Interviewer: The target is a bacterial RhuM family protein, with this sequence: MLEVPITPEQDTVWLNRNQMAKLFERDIKTIGKHINNALKEELQDQPATVANLAIVQKEGERTVVRQVTHYNLDVIISVGYRVKSKRGIAFRKWANKVLRD

The starting minibinder is: MKEDKEIFSKFSRDFLESAIKGDVEKYKELIKKLADYAAKDGSKGTVRIIGLLVLIYILMGPFSDKEKDILLDFLDEVYDELSEKLKEKKKQ

A model of the two together, with the target as the first chain:
């Protein structure tokens, strides 16, 4: 399990597609569709919702740095509202509690 | 001093390490420590981000479905207690 990147100045965390699939208990294609819909429908005028961040991976004896697309908290929350899994509902409920300040 | 940044780093690392180990009791202990920090002196921004990480690591971690339910219920309980304390101080 990888450390989740944060940008405290922007009040956000960052997740890639694989992490969101795991978080919401949905396959990666379904998550991808929700991400695309969120960006198209709700977030198209918000810059910095998407970032390419380096992750470090091992391939045999070598360490490889790979650029992976990550999505900010606004995208994660929007995807959470589109997912009807038990864990998606749990995420949405708790995110609302933490953020309502 | 940059105590908020150090506190943020320490909480973030401790939650991640506890989640990787699947250590439910340590994770609960850390939730209580975060709530104590928030009630006494916590920056709302710092606590909010760490709280989201807590939730994310519960859901993505190696915890069983039952352990996730236990941790989510505990988190809810601690949050409600904290919220009540903050209302008594007439703060948000």
């Amino acid at each position: 399990m990888l450390e989740v990147p944060i940008t405290p100045e922007q009040d956000t965390v960052w997740l890639n597609r694989n992490q969101m699939a795991k978080l919401f208990e949905r396959d990666i294609k379904t998550i991808g569709k929700h991400i695309n819909n969120a960006l198209k429908e709700e977030l198209q005028d918000q810059p910095a919702t998407v970032a390419n961040l380096a992750i470090v991976q091992k391939e045999g004896e070598r360490t490889v740095v790979r650029q992976v697309t990550h999505y900010n908290l606004d995208v994660i929350i929007s995807v959470g509202y589109r997912v009807k899994s038990k864990r998606g509902i749990a995420f949405r409920k708790w995110a609302n509690k933490v953020l309502r300040d | 001093m940059k105590e908020d940044k150090e506190i943020f780093s320490k909480f973030s690392r401790d939650f991640l390490e506890s989640a990787i180990k699947g250590d439910v009791e340590k994770y609960k202990e850390l939730i209580k420590k975060l709530a104590d920090y928030a009630a006494k002196d916590g920056s709302k921004g710092t606590v909010r981000i760490i709280g989201l990480l807590v939730l994310i690591y519960i859901l993505m971690g190696p915890f069983s479905d039952k352990e996730k339910d236990i941790l989510l219920d505990f988190l809810d309980e601690v949050y409600d207690e904290l919220s009540e304390k903050l209302k008594e101080k007439k703060k948000q």

Designer: All structures and binding effects here, however plausible, are predictions rather than measurements.

Interviewer: What happens when the binder carries p.Leu55Met and p.Tyr79Phe?

Designer: Binding is predicted to stay about the same, so the starting design remains the incumbent. Methionine covers the target's Phe91 and Trp94 as leucine does. Phenylalanine keeps target Trp94 but loses contact with Lys97, including a backbone hydrogen bond, which appears dispensable.

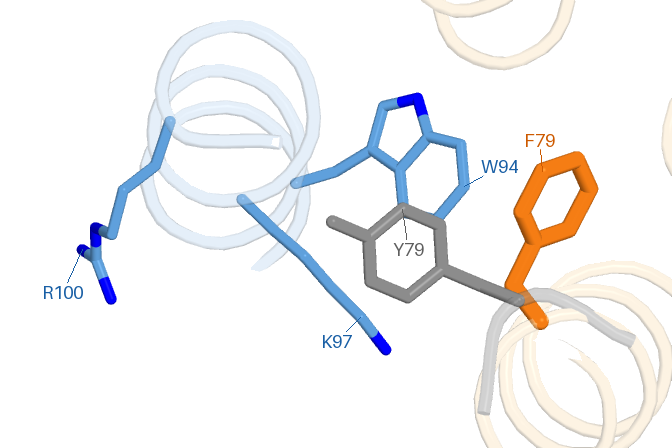
Binder p.Tyr79Phe near target Trp94, Lys97 and Arg100, with the old side chain gray, the new one orange and target residues blue. Throughout, dashed lines are the polar contacts of just the one model drawn; the text goes by what most predictions agree on, which may be fewer bonds.

Interviewer: And p.Leu72Ile, p.Asp76Leu and p.Tyr79Ala?

Designer: This mutant is predicted to bind worse. Ile72 only grazes the target, and Leu76 trades a salt bridge with target Lys97 for nonpolar contact with Trp94 and Lys97. Ala79 still meets target Trp94, but losing the aromatic ring may be costly.

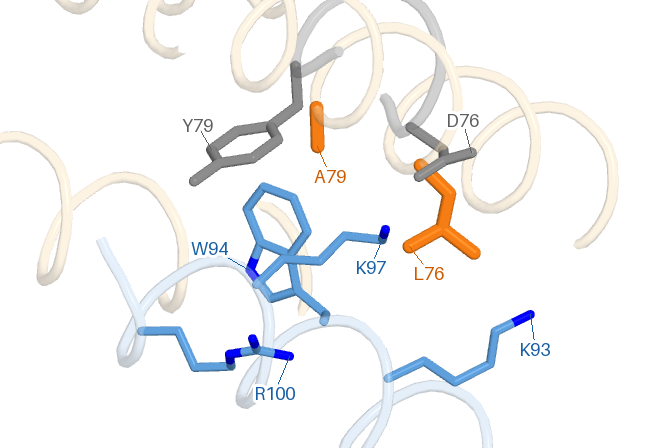
Binder p.Tyr79Ala and p.Asp76Leu beside target Lys93, Trp94 and Lys97.

Interviewer: What about p.Leu52Ile, p.Leu55Gly and p.Asp76Ala?

Designer: They are predicted to strengthen binding greatly, and this becomes the incumbent. Ile52, in helix 3, keeps the target's Leu73 and Ala95 and adds Val13 and Val98. Gly55 gives up most of leucine's contact, while neighboring binder Ile56 reaches target Phe91. Ala76 rests against target Lys97 without a salt bridge. Removing bulk may let the helix settle into this hydrophobic patch, though no single substitution can take the credit.

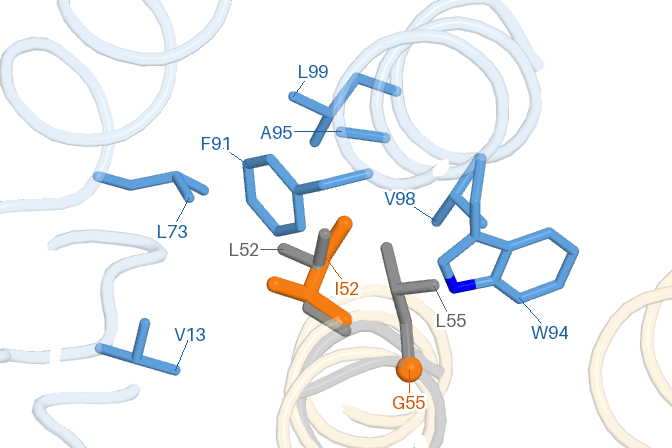
Binder p.Leu52Ile and p.Leu55Gly among target Val13, Leu73, Phe91, Trp94 and Val98.

Interviewer: How do p.Met60Gln and p.Tyr79Glu fare?

Designer: The mutant is expected to be a much weaker binder, with no reliable placement on the target. In the incumbent, Met60 lies against target Met1, Gln19 and Leu23, and Tyr79 against Trp94, Lys97, Val98 and Asp101. Both replacements are more polar, and glutamate could also repel target Asp101.

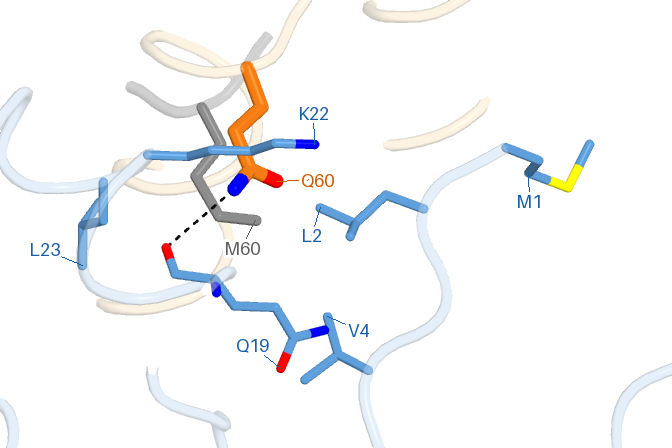
Binder p.Met60Gln near target Met1, Gln19, Lys22 and Leu23.

Interviewer: What do p.Leu53Trp and p.Leu72Met do?

Designer: The pair is predicted to bind better and is carried forward. Leu53 touches only target Val4, whereas tryptophan spans Val4, Ile6 and Val13 and hydrogen-bonds to the Val4 backbone. Its broad ring and NH group seem suited to a loop offering both nonpolar side chains and exposed backbone. In helix 4, flexible Met72 reaches target Trp94, so either substitution may contribute.

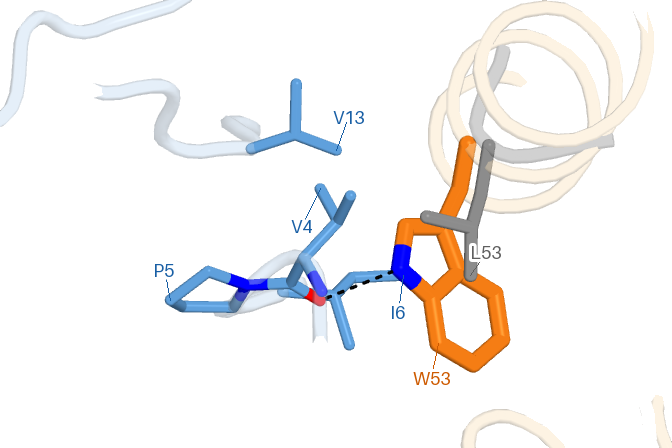
Binder p.Leu53Trp against target Val4, Pro5, Ile6 and Val13.

Interviewer: And p.Leu16Met with p.Tyr57Glu?

Designer: Together they are predicted to weaken binding. Met16 keeps target Met1 but loses Glu3. Glu57 touches target Leu2, giving up tyrosine's contact and backbone hydrogen bond with Val4. The hold on the target's N-terminal stretch probably loosens.

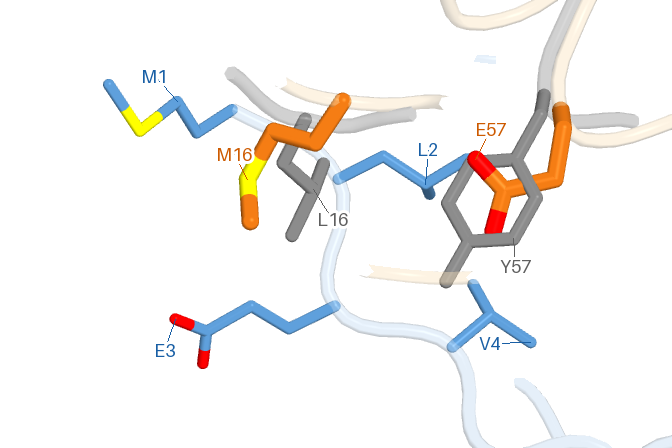
Binder p.Leu16Met and p.Tyr57Glu along target Met1, Leu2, Glu3 and Val4.

Interviewer: What comes of p.Phe8Trp, p.Ala76Val and p.Asp80Tyr?

Designer: A weaker binder is expected. Trp8 meets the same target residues as phenylalanine, Ile6 and Pro8, and Val76 leans on target Trp94. Tyr80 replaces a salt bridge to target Lys97 with a hydrogen bond, and the lost charge pairing may be the cost.

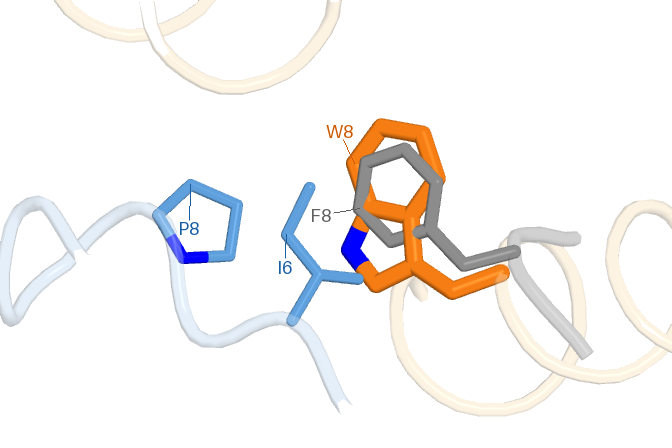
Binder p.Phe8Trp beside target Ile6 and Pro8.

Interviewer: How about p.Ser12Gln, p.Leu16Ser and p.Ala76Ser?

Designer: That combination is predicted to bind worse. Gln12 stays against target Glu3, and Ser76 gains a hydrogen bond to target Lys97. Small, polar Ser16, however, loses leucine's contacts with target Met1 and Glu3, which plausibly outweighs the gain.

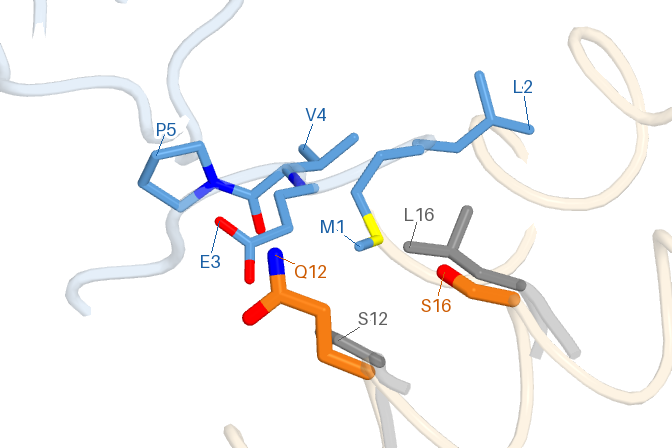
Binder p.Ser12Gln and p.Leu16Ser near target Met1, Leu2 and Glu3.

Interviewer: And p.Arg48Lys with p.Ile52Glu?

Designer: These are predicted to weaken binding severely, leaving no trustworthy model of the complex. Lysine preserves the charge of Arg48, which adjoins target Val98 and Asp101. Glutamate is the likelier culprit, since it would bury a charge among target Leu73, Ala95 and Val98.

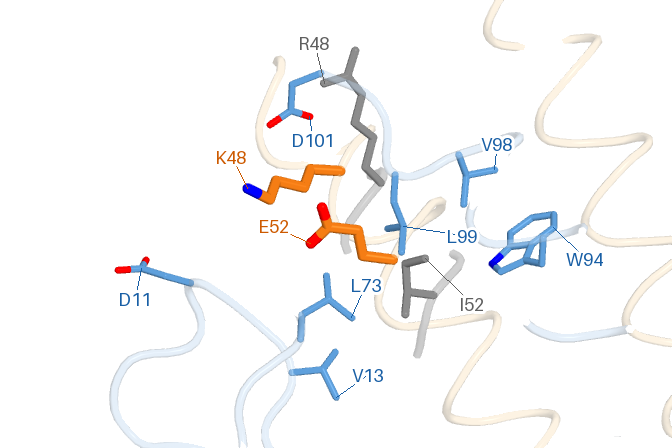
Binder p.Ile52Glu and p.Arg48Lys near target Leu73, Val98, Leu99 and Asp101.

Interviewer: What follows from p.Phe8Met, p.Ser12Asn and p.Met60Tyr?

Designer: The mutant is predicted to bind far worse. Met8 loses target Ile6, and Asn12 leaves target Glu3, merely brushing the residues after it. Tyr60 hydrogen-bonds to the backbone of target Leu2 but loses Leu23. Thinner hydrophobic contact at two sites may explain the drop.

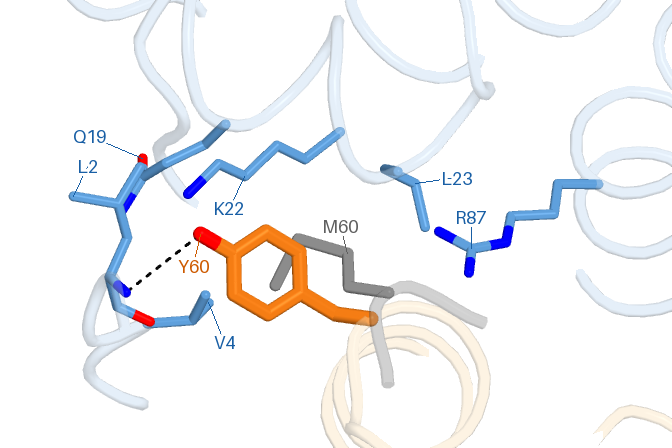
Binder p.Met60Tyr near target Leu2, Gln19, Lys22 and Leu23.

Interviewer: What about p.Ser9Ala, p.Leu16Phe and p.Tyr57Phe?

Designer: They are expected to give a weaker binder. Ala9 loses a hydrogen bond to target Glu3, and Phe57 loses one to the backbone of target Val4, although its ring stays in contact. Phe16 shifts from target Glu3 to Leu2, keeping Met1. The two missing hydroxyls suggest that this stretch needs polar partners too.

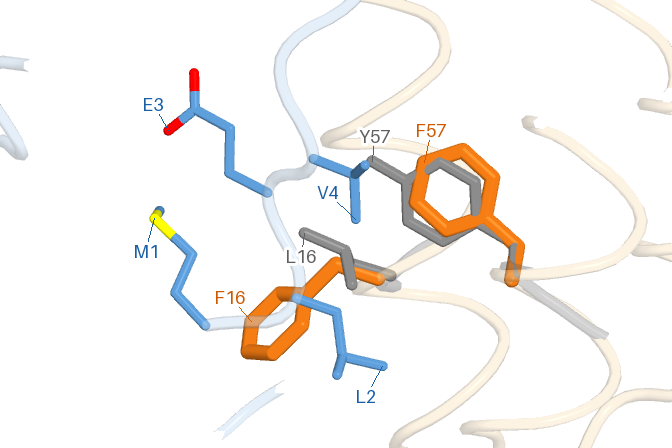
Binder p.Leu16Phe and p.Tyr57Phe alongside target Met1, Leu2, Glu3 and Val4.

Interviewer: And p.Gly51Asn with p.Lys68Phe?

Designer: Binding is predicted to weaken sharply, and the binder's position becomes uncertain. The Gly51 backbone hydrogen-bonds to target Trp94, so asparagine may be too large or polar for such a close approach. Phe68 would remove a positive charge near target Arg87, which sounds helpful, but its own effect cannot be separated.

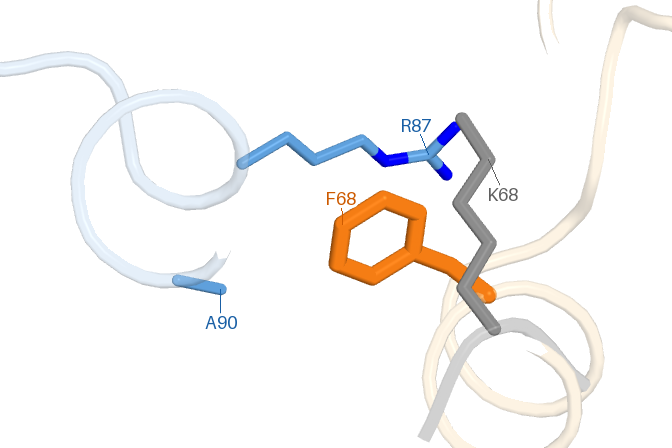
Binder p.Lys68Phe near target Arg87 and Ala90.

Interviewer: How does the mutant with p.Lys44Asp, p.Arg48Leu and p.Ile56Val do?

Designer: It is predicted to bind much worse, without a dependable binding mode. Two positive charges near target Asp101 disappear, and one turns negative. Leucine cannot reproduce the Arg48 side chain's hydrogen bonding, and shorter valine may fall short of target Leu15 and Phe91, which Ile56 touches.

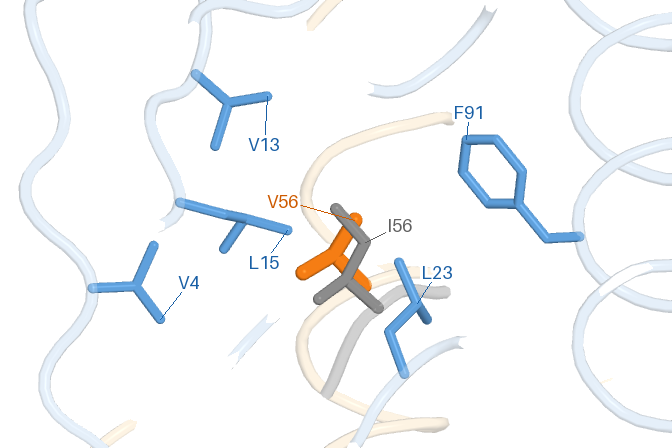
Binder p.Ile56Val among target Val13, Leu15, Leu23 and Phe91.

Interviewer: What if p.Lys44Asp comes with p.Phe8Lys?

Designer: This is expected to be a weaker binder. Lys8 retains target Pro8 but loses Ile6, as methionine does, and Asp44 gives up a marginal contact with target Asp101. The complex still forms in the model, so p.Lys44Asp alone probably does not explain the previous mutant's larger loss.

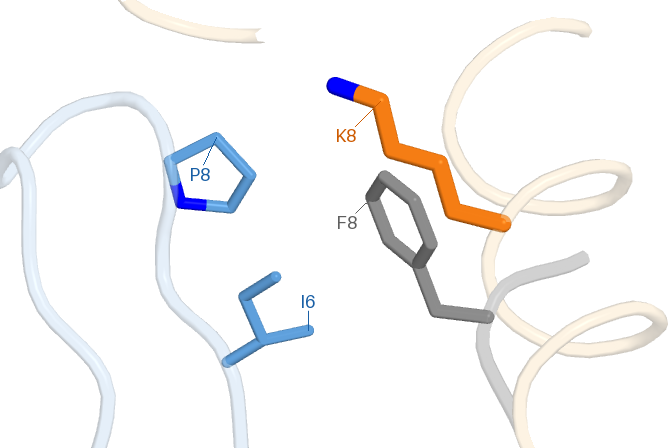
Binder p.Phe8Lys beside target Ile6 and Pro8.

Interviewer: And p.Phe8Tyr, p.Arg48Lys and p.Gly51Ala?

Designer: These are predicted to strengthen binding, making a new incumbent. Tyr8 and Lys48 preserve their predecessors' contacts, which further implicates glutamate in the earlier p.Arg48Lys mutant. Ala51 keeps the backbone hydrogen bond to target Trp94 and adds a methyl against Trp94 and Val98, while binder Ile52 gains target Phe91 and Leu99. Filling a small gap is a plausible explanation, though alanine is not tested alone.

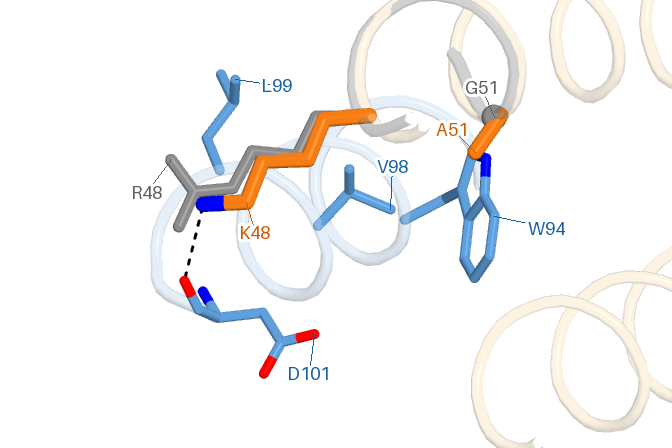
Binder p.Arg48Lys and p.Gly51Ala near target Trp94, Val98, Leu99 and Asp101.

Interviewer: What is the effect of p.Ser12Gln, p.Lys44Arg and p.Met60Ile?

Designer: The mutant is predicted to bind worse. Gln12 hydrogen-bonds to target Glu3 and the Val4 backbone, Arg44 bonds to the backbone of target Asp101, and Ile60 adds target Leu2 to methionine's contacts. Binder Ser9 loses its bond to target Glu3, but otherwise the contacts do not explain the decline.

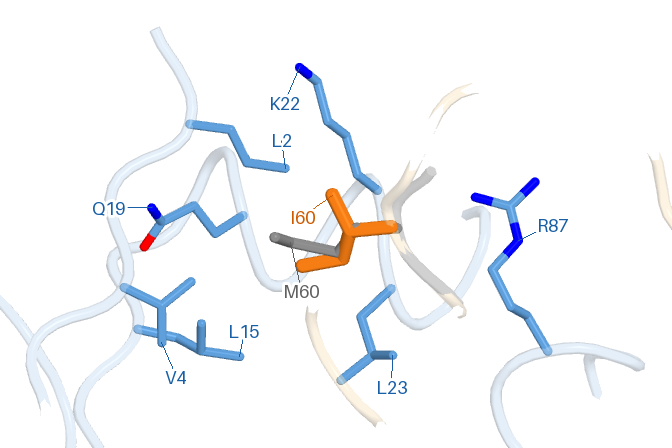
Binder p.Met60Ile near target Leu2, Gln19, Lys22 and Leu23.

Interviewer: And p.Ser12Gln with p.Ile20Glu and p.Gly45Arg?

Designer: They are predicted to weaken binding. Arg45 gains a salt bridge with target Asp11, and position 20 has no lasting target contact either way. Gln12 again bonds to the backbone of target Val4, while binder Ser9 and Leu16 lose target Glu3. Glutamine may disturb its neighbors here, though it always comes with other substitutions.

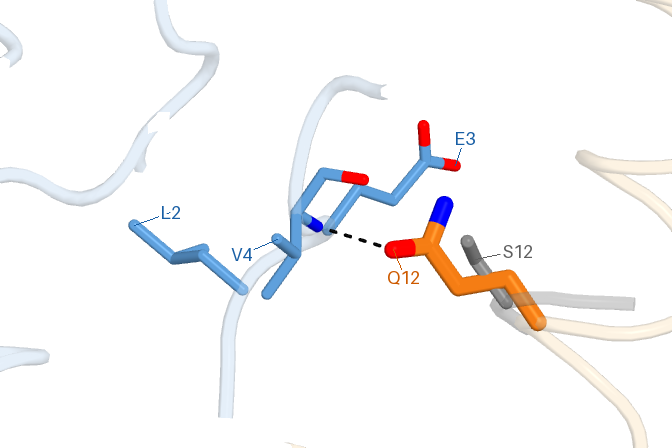
Binder p.Ser12Gln beside target Leu2, Glu3 and Val4.

Interviewer: Which design comes out best overall?

Designer: The one carrying p.Phe8Tyr, p.Arg48Lys, p.Gly51Ala, p.Leu52Ile, p.Leu53Trp, p.Leu55Gly, p.Leu72Met and p.Asp76Ala. It is predicted to bind far better than the start, with a confidently modelled interface.

Its sequence is: MKEDKEIYSKFSRDFLESAIKGDVEKYKELIKKLADYAAKDGSKGTVKIIAIWVGIYILMGPFSDKEKDILMDFLAEVYDELSEKLKEKKKQ

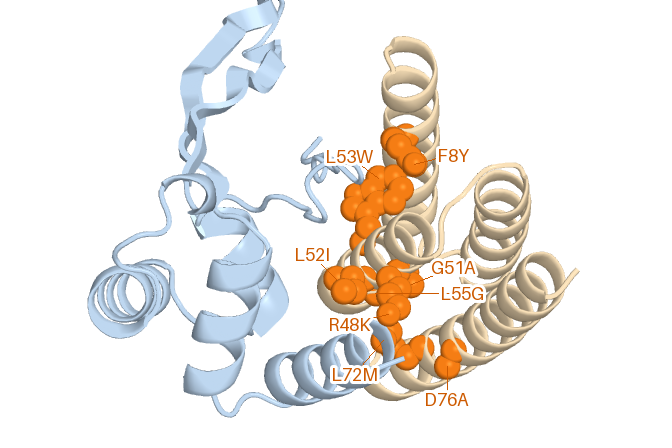
The final complex, with the target pale blue, the binder pale orange and side chains that differ from the start as orange spheres.

Interviewer: So what does this target want from a binder?

Designer: The predictions favor a close hydrophobic fit along helix 3. Binder Ile52 and Ile56 cover the patch around target Leu15, Leu73, Phe91 and Val98, with small residues at 51 and 55 beside them. Binder Met60 meets target Leu23, while Met72 and Tyr79 in helix 4 lie against target Trp94.

Along the target's N-terminal stretch, they favor rings and hydrogen-bond donors: binder Trp53 and Tyr57 at the Val4 backbone, tyrosine or phenylalanine at 8 over Ile6 and Pro8, and Ser9, Ser12 and Leu16 around Glu3. At the edge, they favor a long, positive side chain at 48 near target Asp101, and binder Asp80 paired with target Lys97.

They disfavor acidic residues at binder positions 52, 57 and 79, asparagine at 51, and the replacements tried at 12, 16 and 60. Those cautions rest on combined substitutions, and several such mutants show that new hydrogen bonds or salt bridges do not guarantee better predicted binding.